Student: The target is a phosphotyrosine protein phosphatase I domain-containing protein from Gemmatimonadota.

Target sequence: MTGRPFRVLFLCTGNSARSQMAEALLNWKGKGRFEVESAGSRPADRVNPLAIEMLRQYDIPWRGRAPRGVDGLERQPWDFVITVCDRAKESCPIFPGQPMLAHWGMPDPAEVDGDEPTKRAAFRDAFLLISRRIDLLLALPLEKLERLALDARLQAIGEGRQRA

Starting minibinder: QLYFDDFKGEILDSFEFKYSKNIVLVIELVEDKDGKEYLRFYFEETDKNGETTILQDDLEELEN

Predicted complex (target, then binder):
């Protein structure tokens, strides 16, 4: 018997590039272990074609979902919430009430100045960074993490008790 | 479990999850001198004075 999948939400500002690639990557690589969604604080009109092209180039299925806001998603139970925005240059979404929060900050590849090869390289860099961090997430020994967290809490409780 | 005593490596990437109020889970991609990659992860606890301690420290070999 297997437990339920972990639920993961990727957030960026526009939900058109970084978080779309992250959603597709983890859904595919983590199939059966994770259920993944993405959203943005100020959703763009469409998913950036270079994000779709990167996914296609690496044979990652894309579900075809347009950019969307966070409305309604904050009321769902998430195990992980991961922001992928650049805090120095944009307002990253704040998502209340989630215990496992991470920030995978990276430049918005859609905002890189330059010709098409420069923009494509920026998307490739973002895609590869996201893919590498997803590989690390997938390699985590999930059963071991829960046991280690429990042991740390039990040790803290024991250290707070007086010996009687 | 892997040990870290004689391990000499380079951290290629890292990120963390806020695990609880005072505990973060740190995740690192580490490369040894031969180019072999490992997943390192550990819990850090921060007390009220801002002092940190490592609660657990593990190293997992990544498969190709």
């Amino acid at each position: 018997m297997t437990g339920r999948p972990f639920r993961v939400l990727f957030l960026c500002t526009g939900n058109s590039a970084r978080s779309q690639m992250a959603e597709a990557l983890l859904n595919w690589k983590g199939k059966g272990r994770f259920e993944v969604e993405s959203a943005g604080s100020r959703p763009a009109d469409r998913v950036n074609p270079l994000a779709i092209e990167m996914l296609r180039q690496y044979d990652i299925p894309w579900r075809g979902r347009a950019p969307r806001g966070v409305d309604g998603l904050e009321r769902q139970p998430w195990d992980f919430v991961i922001t992928v925005c650049d805090r120095a240059k944009e307002s990253c979404p704040i998502f209340p009430g989630q215990p496992m929060l991470a920030h995978w900050g990276m430049p918005d590849p859609a905002e890189v100045d330059g010709d098409e090869p420069t923009k494509r390289a920026a998307f490739r860099d973002a895609f590869l960074l996201i893919s590498r961090r997803i590989d690390l997430l997938l390699a985590l020994p999930l059963e071991k993490l829960e046991r280690l967290a429990l042991d740390a809490r039990l040790q803290a409780i024991g250290e707070g008790r007086q010996r009687a | 479990q892997l040990y870290f005593d004689d391990f000499k490596g380079e951290i290629l990437d890292s990120f963390e999850f806020k695990y609880s109020k005072n505990i973060v889970l740190v995740i690192e991609l580490v490369e040894d001198k031969d180019g072999k990659e490992y997943l390192r992860f550990y819990f850090e606890e921060t007390d009220k004075n801002g002092e940190t301690t490592i609660l657990q420290d593990d190293l997992e070999e990544l498969e190709n």

Tutor: Every structure and binding outcome here is a prediction, with no affinity measurements behind it.

Student: What does D13E/L39Y/D58L do to the binder?

Tutor: Predicted affinity decreases. Glu13 keeps the salt bridges that Asp13 makes to the target's Arg132 and Arg133, and Leu58 packs against target Leu148. However, Tyr39 trades the target's Leu140 for Leu136, the binder shifts, and its Leu29 loses hold of Arg132 and Leu136. The bulkier tyrosine may fit poorly, though any of the substitutions could contribute.

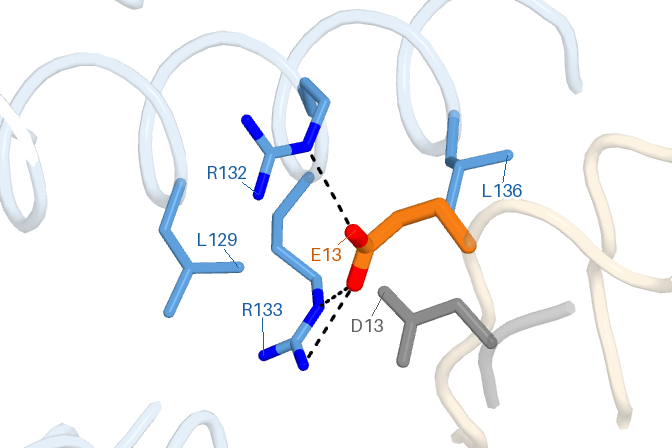
D13E beside target Arg132, Arg133 and Leu136, with the old side chain gray, the new one orange and target residues blue. The close-ups each come from a single predicted structure, whose polar contacts are dashed; the discussion ignores those that don't recur across predictions.

Student: How about I27V/L39V/F41Y?

Tutor: Predicted affinity is about the same, so the parent sequence stays. In the binder's second strand, Val27 keeps target Leu140 but no longer reaches Leu136. In the third, Val39 picks up Leu136 in place of Leu140, perhaps compensating. Tyr41 holds the target's Leu140 and Pro141 as phenylalanine does, but releases Leu148.

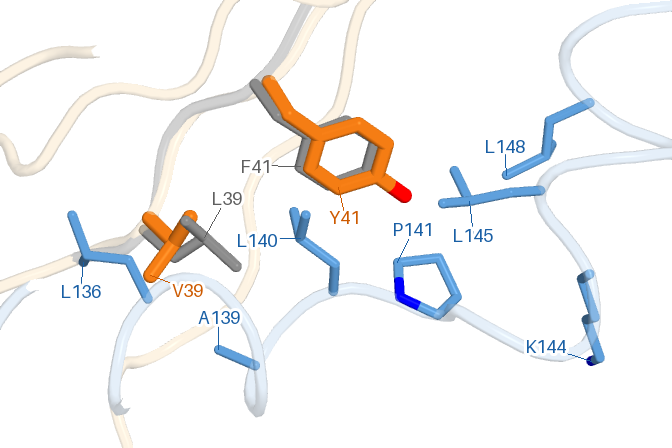
F41Y and L39V with target Leu136, Ala139, Leu140 and Pro141.

Student: And E16H/L39E/F43H?

Tutor: This variant is less likely to bind, by the model. Position 16 only grazes the target with either side chain. Glu39 gives up the target's Ala139 and Leu140 for Leu136, while His43 loses the snug fit of phenylalanine against Leu148 and Ala149. Polar groups probably suit these hydrophobic surfaces poorly.

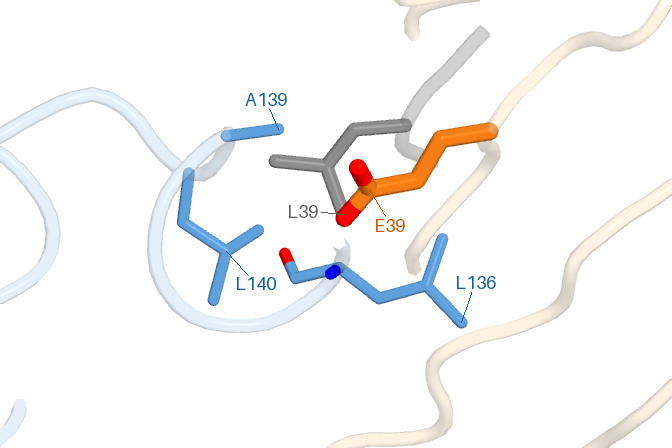
L39E near target Leu136, Ala139 and Leu140.

Student: What happens with L25Q/L39A?

Tutor: Predicted affinity decreases sharply, and no reliable bound arrangement emerges. In the parent sequence, Leu25 rests on target Leu145, and Leu39 on Ala139 and Leu140. Making one polar and the other small plausibly strips away too much hydrophobic packing.

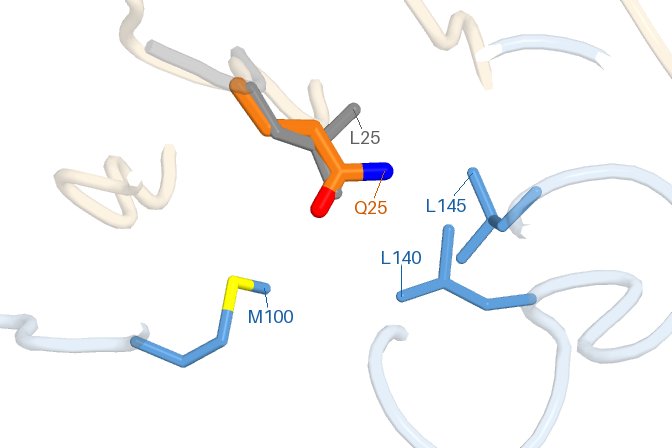
L25Q laid onto the earlier design's pose, near target Met100, Leu140 and Leu145.

Student: What about K18W/F41L?

Tutor: By the model, it is far less likely to bind, and its placement is uncertain. The original Lys18 makes a backbone-to-backbone hydrogen bond with Leu101 in a target strand, and Phe41 covers target Leu140, Pro141 and Leu148. Tryptophan might disturb the strand pairing, or leucine might cover that patch less well.

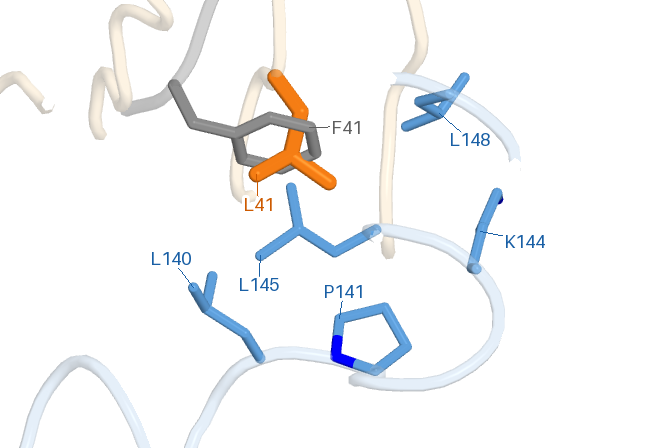
F41L with target Leu140, Pro141 and Leu148.

Student: How does Y19M/E60Y compare?

Tutor: Predicted affinity is essentially unchanged, and neither substitution is kept. Met19 preserves tyrosine's packing on the target's Met100 and Ala149 and adds a backbone hydrogen bond to Arg153, suggesting that a ring is optional here. Tyr60 merely brushes target Pro141 and Lys144, where glutamate has no steady contact.

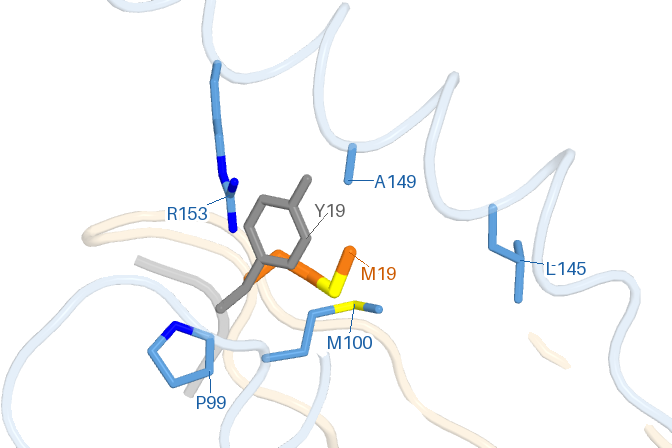
Y19M among target Met100, Ala149 and Arg153.

Student: What does F15M/K18P/Y19I give?

Tutor: A large decrease in predicted affinity, with no trustworthy complex. All three lie in the binder's first strand, where Phe15 normally sits against target Trp104, Arg133 and Leu136. Proline lacks a backbone NH and could break the pairing with target Leu101, though losing the rings at 15 and 19 may also matter.

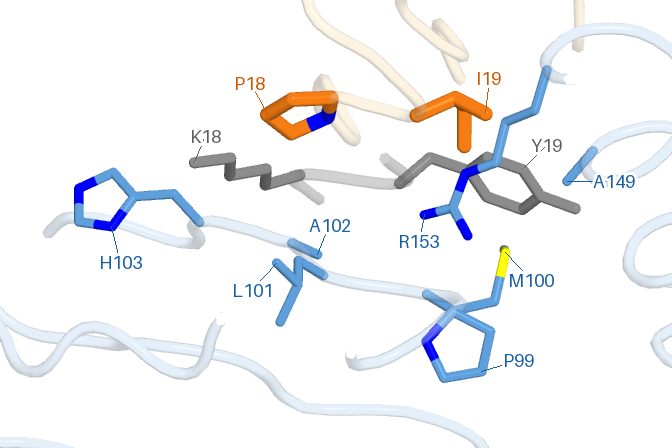
Y19I and K18P near target Met100, Leu101 and Ala149.

Student: And F41Y/D58F?

Tutor: It is more likely to bind, by the model, and becomes the parent sequence. The contacts do not explain why. Tyr41 keeps target Leu140 and Pro141 but drops Leu148, which Phe58 only skims, as aspartate does. The binder's Ser14 even loses its backbone hydrogen bond to target Arg133. Neither substitution can be credited alone.

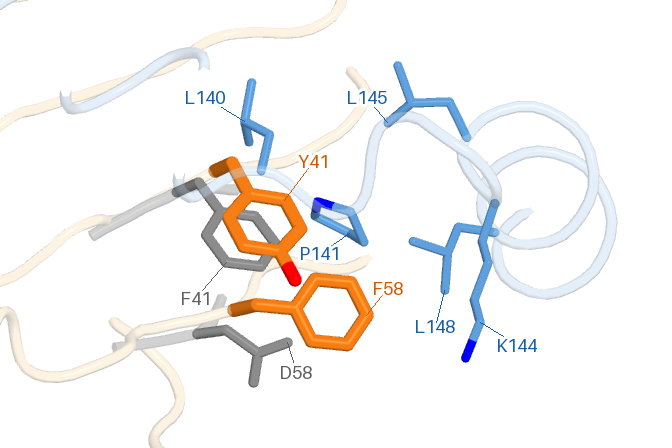
F41Y and D58F around target Leu140, Pro141 and Leu148.

Student: What comes of D13Y/F15M/L29Y?

Tutor: Predicted affinity decreases steeply, and the binder cannot be placed with confidence. Tyr13 cannot form aspartate's salt bridge to target Arg133. Phe15 and Leu29, which pack along the same target helix at Arg132, Arg133 and Leu136, are replaced too, so that whole region is probably disrupted.

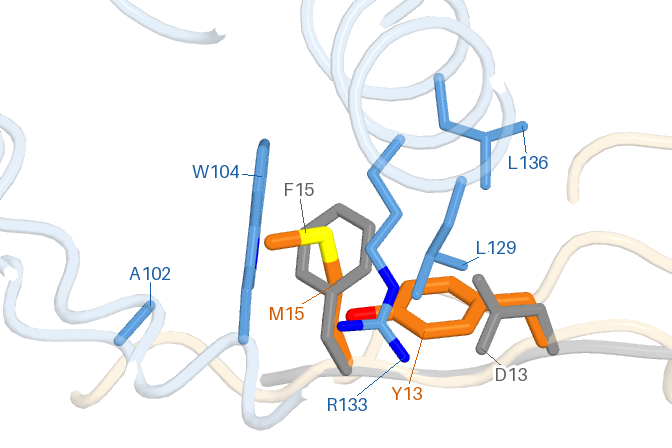
D13Y and F15M laid onto the earlier design's pose, near target Trp104, Arg133 and Leu136.

Student: How about D13E/K18W/L39F?

Tutor: The model makes binding much less likely and offers no dependable pose. Glu13 retains the charge that pairs with target Arg133. Suspicion falls more on Trp18, at the backbone link to target Leu101, and on Phe39, which may crowd leucine's place against target Leu136, Ala139 and Leu140.

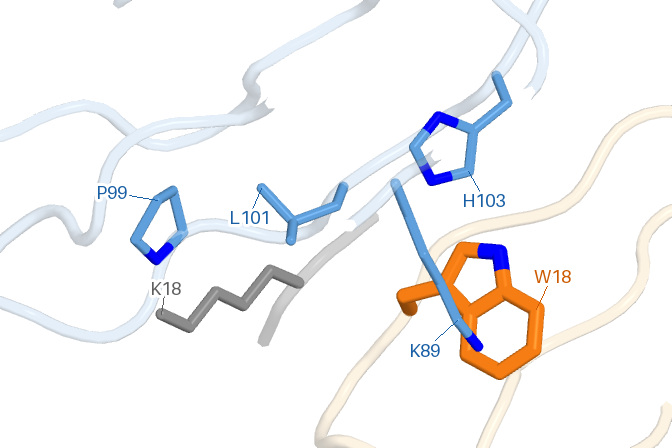
K18W near target Pro99, Leu101 and His103.

Student: What about E16L/Y19D/Y41F?

Tutor: Predicted affinity decreases greatly, with no convincing arrangement on the target. Glu16 makes little contact to begin with, and Phe41 restores the starting residue. That leaves Asp19 as the likeliest cause, a short, charged side chain where tyrosine covers the target's nonpolar Met100 and Ala149.

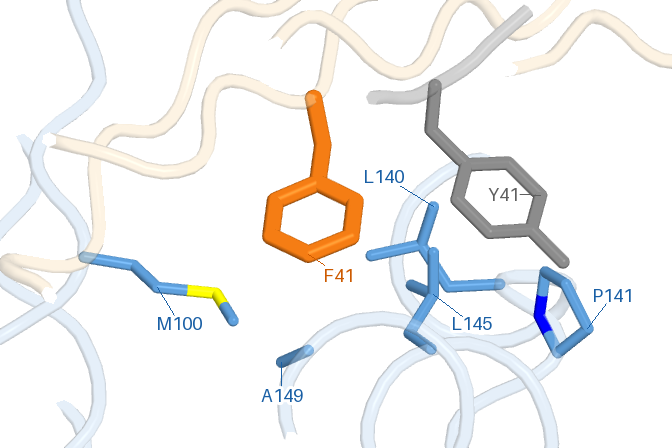
Y41F with target Leu140, Pro141 and Leu145.

Student: And Y19K/E51N?

Tutor: Binding is far less likely, by the model, and the pose is unresolved. The parent's Glu51 has no steady target contact, which points toward Lys19. Since methionine is tolerated there, the patch at target Met100 and Ala149 seems to favor a sizeable, uncharged side chain.

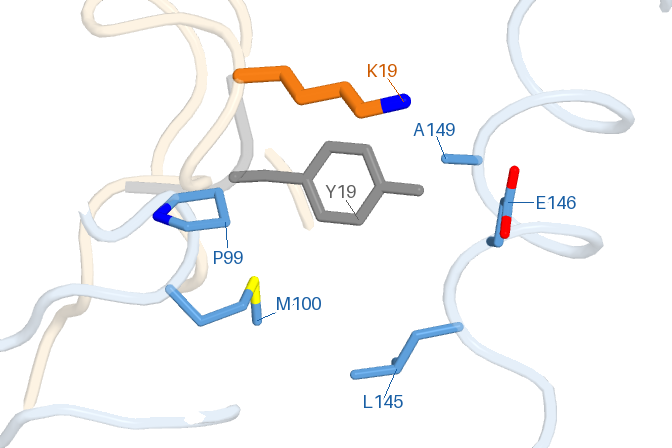
Y19K laid onto the earlier design's pose, near target Met100 and Ala149.

Student: What does E37N/E51A/L55P do?

Tutor: Predicted affinity holds roughly level, so the parent sequence stands. Asn37 forfeits a salt bridge to target Arg132, and position 51 stays clear of the target. In the binder's fourth strand, Pro55 keeps target Ala152 and exchanges Arg153 for Gln155 and Ala156. These peripheral contacts appear adaptable.

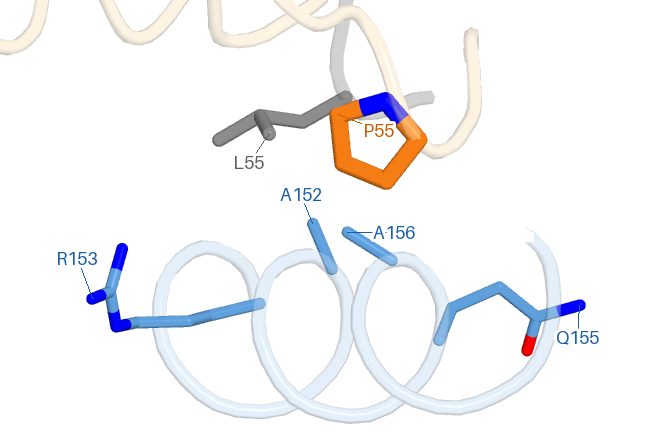
L55P beside target Ala152, Arg153, Gln155 and Ala156.

Student: How does I23N/E45R/E60K fare?

Tutor: Predicted affinity increases, and all three substitutions join the parent sequence. Lys60 hydrogen-bonds to the backbone of target Ala139, which glutamate hardly reaches. Arg45 gives up a salt bridge with target Arg153 and packs on Ala156, while position 23 remains marginal. The binder's Phe43 also gains target Ala152. The new contacts may together outweigh the lost charge pair.

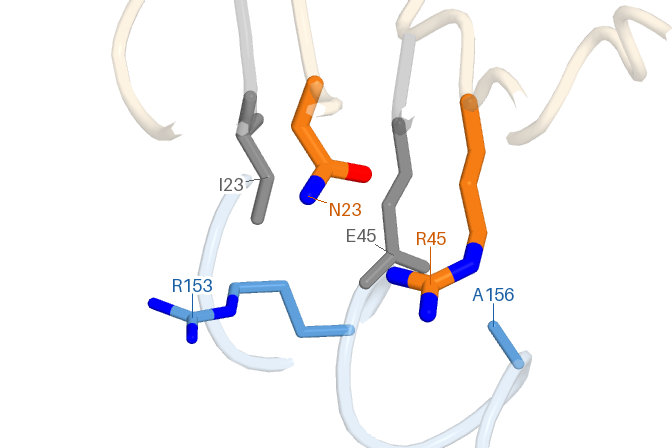
E45R and I23N near target Arg153 and Ala156.

Student: What about K18R/L25F/Y41I?

Tutor: This one is much less likely to bind, by the model. Arg18 preserves the backbone bond to target Leu101, Ile41 still meets Leu140 and Pro141, and Phe25 adds Leu148 to leucine's Met100 and Leu145. Yet the binder moves, and its Phe17, Phe43 and Leu55 each lose some packing. The reshaped side chains may seat the sheet less well.

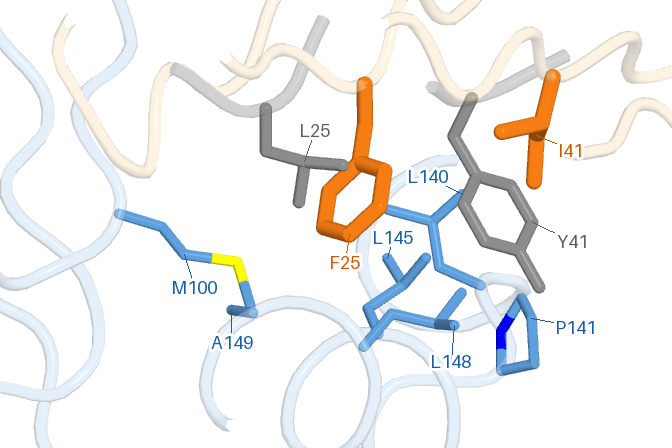
L25F and Y41I among target Met100, Leu140, Pro141, Leu145 and Leu148.

Student: And D13S/L39V/F58V?

Tutor: There is a large decrease in predicted affinity. Ser13 loses the salt bridge to target Arg133, Val39 swaps Leu140 for Leu136, and Val58 loses a faint touch on Leu148. L39V also appears in an earlier neutral variant, so the missing charge or the missing ring at 58 may matter more.

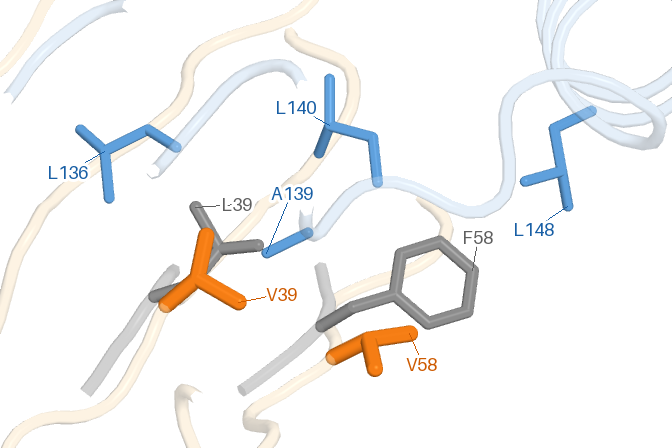
L39V and F58V with target Leu136, Ala139, Leu140 and Leu148.

Student: What happens with L29F/L39Y/L55S?

Tutor: Predicted affinity decreases markedly. Phe29 keeps target Arg132 and Leu136, and Tyr39 gains a hydrogen bond to the Ala139 backbone but leaves Leu140. Ser55 lets go of target Ala152. The binder shifts and sheds packing elsewhere, as in the previous Tyr39 variant, hinting that the rings are hard to accommodate.

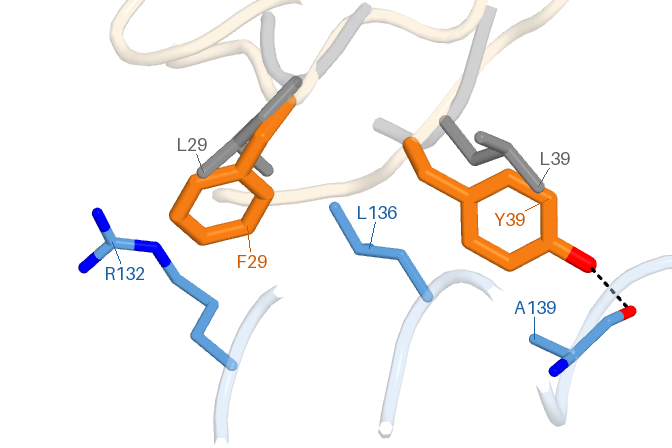
L39Y and L29F near target Arg132, Leu136 and Ala139, with the old binder laid onto the new pose.

Student: How about E16R/N23L/L39A?

Tutor: By the model, it is far less likely to bind. Arg16 stays peripheral, and Leu23 gains packing on target Ala149 and Ala152. Ala39, however, no longer reaches Ala139 or Leu140, and the binder settles differently, pulling its Leu25 off target Met100. Both Ala39 variants do poorly, suggesting that alanine is too small here.

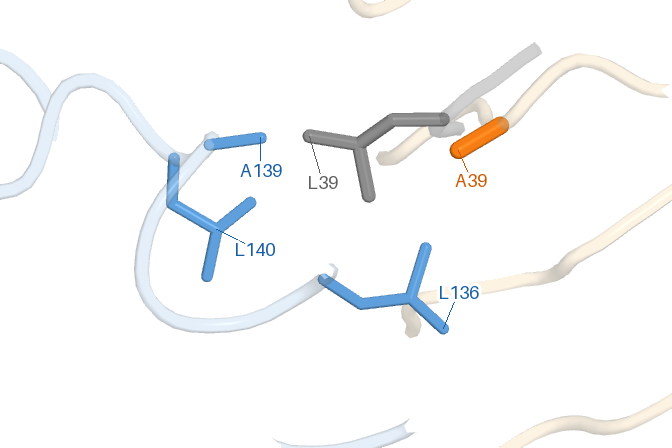
L39A facing target Leu136, Ala139 and Leu140.

Student: And L25I/F43N/R45Q?

Tutor: Predicted affinity decreases by a wide margin. Ile25 keeps target Leu145 but loses Met100, Asn43 abandons Leu148 and Ala149, and Gln45 leaves Ala156. The pose shifts as well. As with His43, replacing phenylalanine with a polar residue probably weakens an important hydrophobic contact.

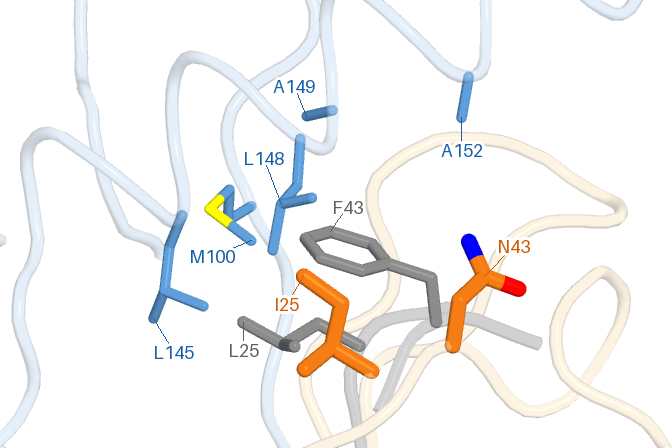
L25I and F43N with target Met100, Leu145, Leu148, Ala149 and Ala152.

Student: Which design is best overall?

Tutor: The one combining F41Y/D58F with I23N/E45R/E60K. It has a confidently modelled interface and higher predicted affinity than the start.

Final sequence: QLYFDDFKGEILDSFEFKYSKNNVLVIELVEDKDGKEYLRYYFERTDKNGETTILQDFLKELEN

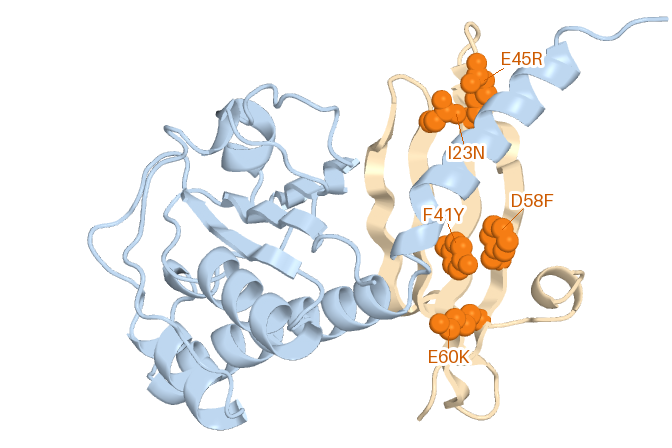
The final complex, with the target pale blue, the binder pale orange and side chains that differ from the start as orange spheres.

Student: What does this target want from a binder?

Tutor: The predictions favor a sheet with a hydrophobic face, edged by polar contacts. In the binder's first strand, that means an acid at 13 for target Arg133, Phe15 against Trp104, and a backbone at 18 free to pair with Leu101. Phe17 nestles among target Phe80, Ile82, Met100 and Leu137, although no variant tests it. Position 19 suits tyrosine or methionine.

Across the sheet, they favor mid-sized aliphatic residues at 25, 27, 29 and 39, facing target Leu136, Leu140 and Leu145, with aromatic rings at 41 and 43 over Pro141 and Leu148. Phe58, Arg45 and Lys60 accompany the gains at the rim.

Since substitutions come in groups, individual causes remain inferences. The predictions argue against charge at 19, polar residues at 25 or 43, proline or tryptophan at 18, and alanine, glutamate or a bulky ring at 39.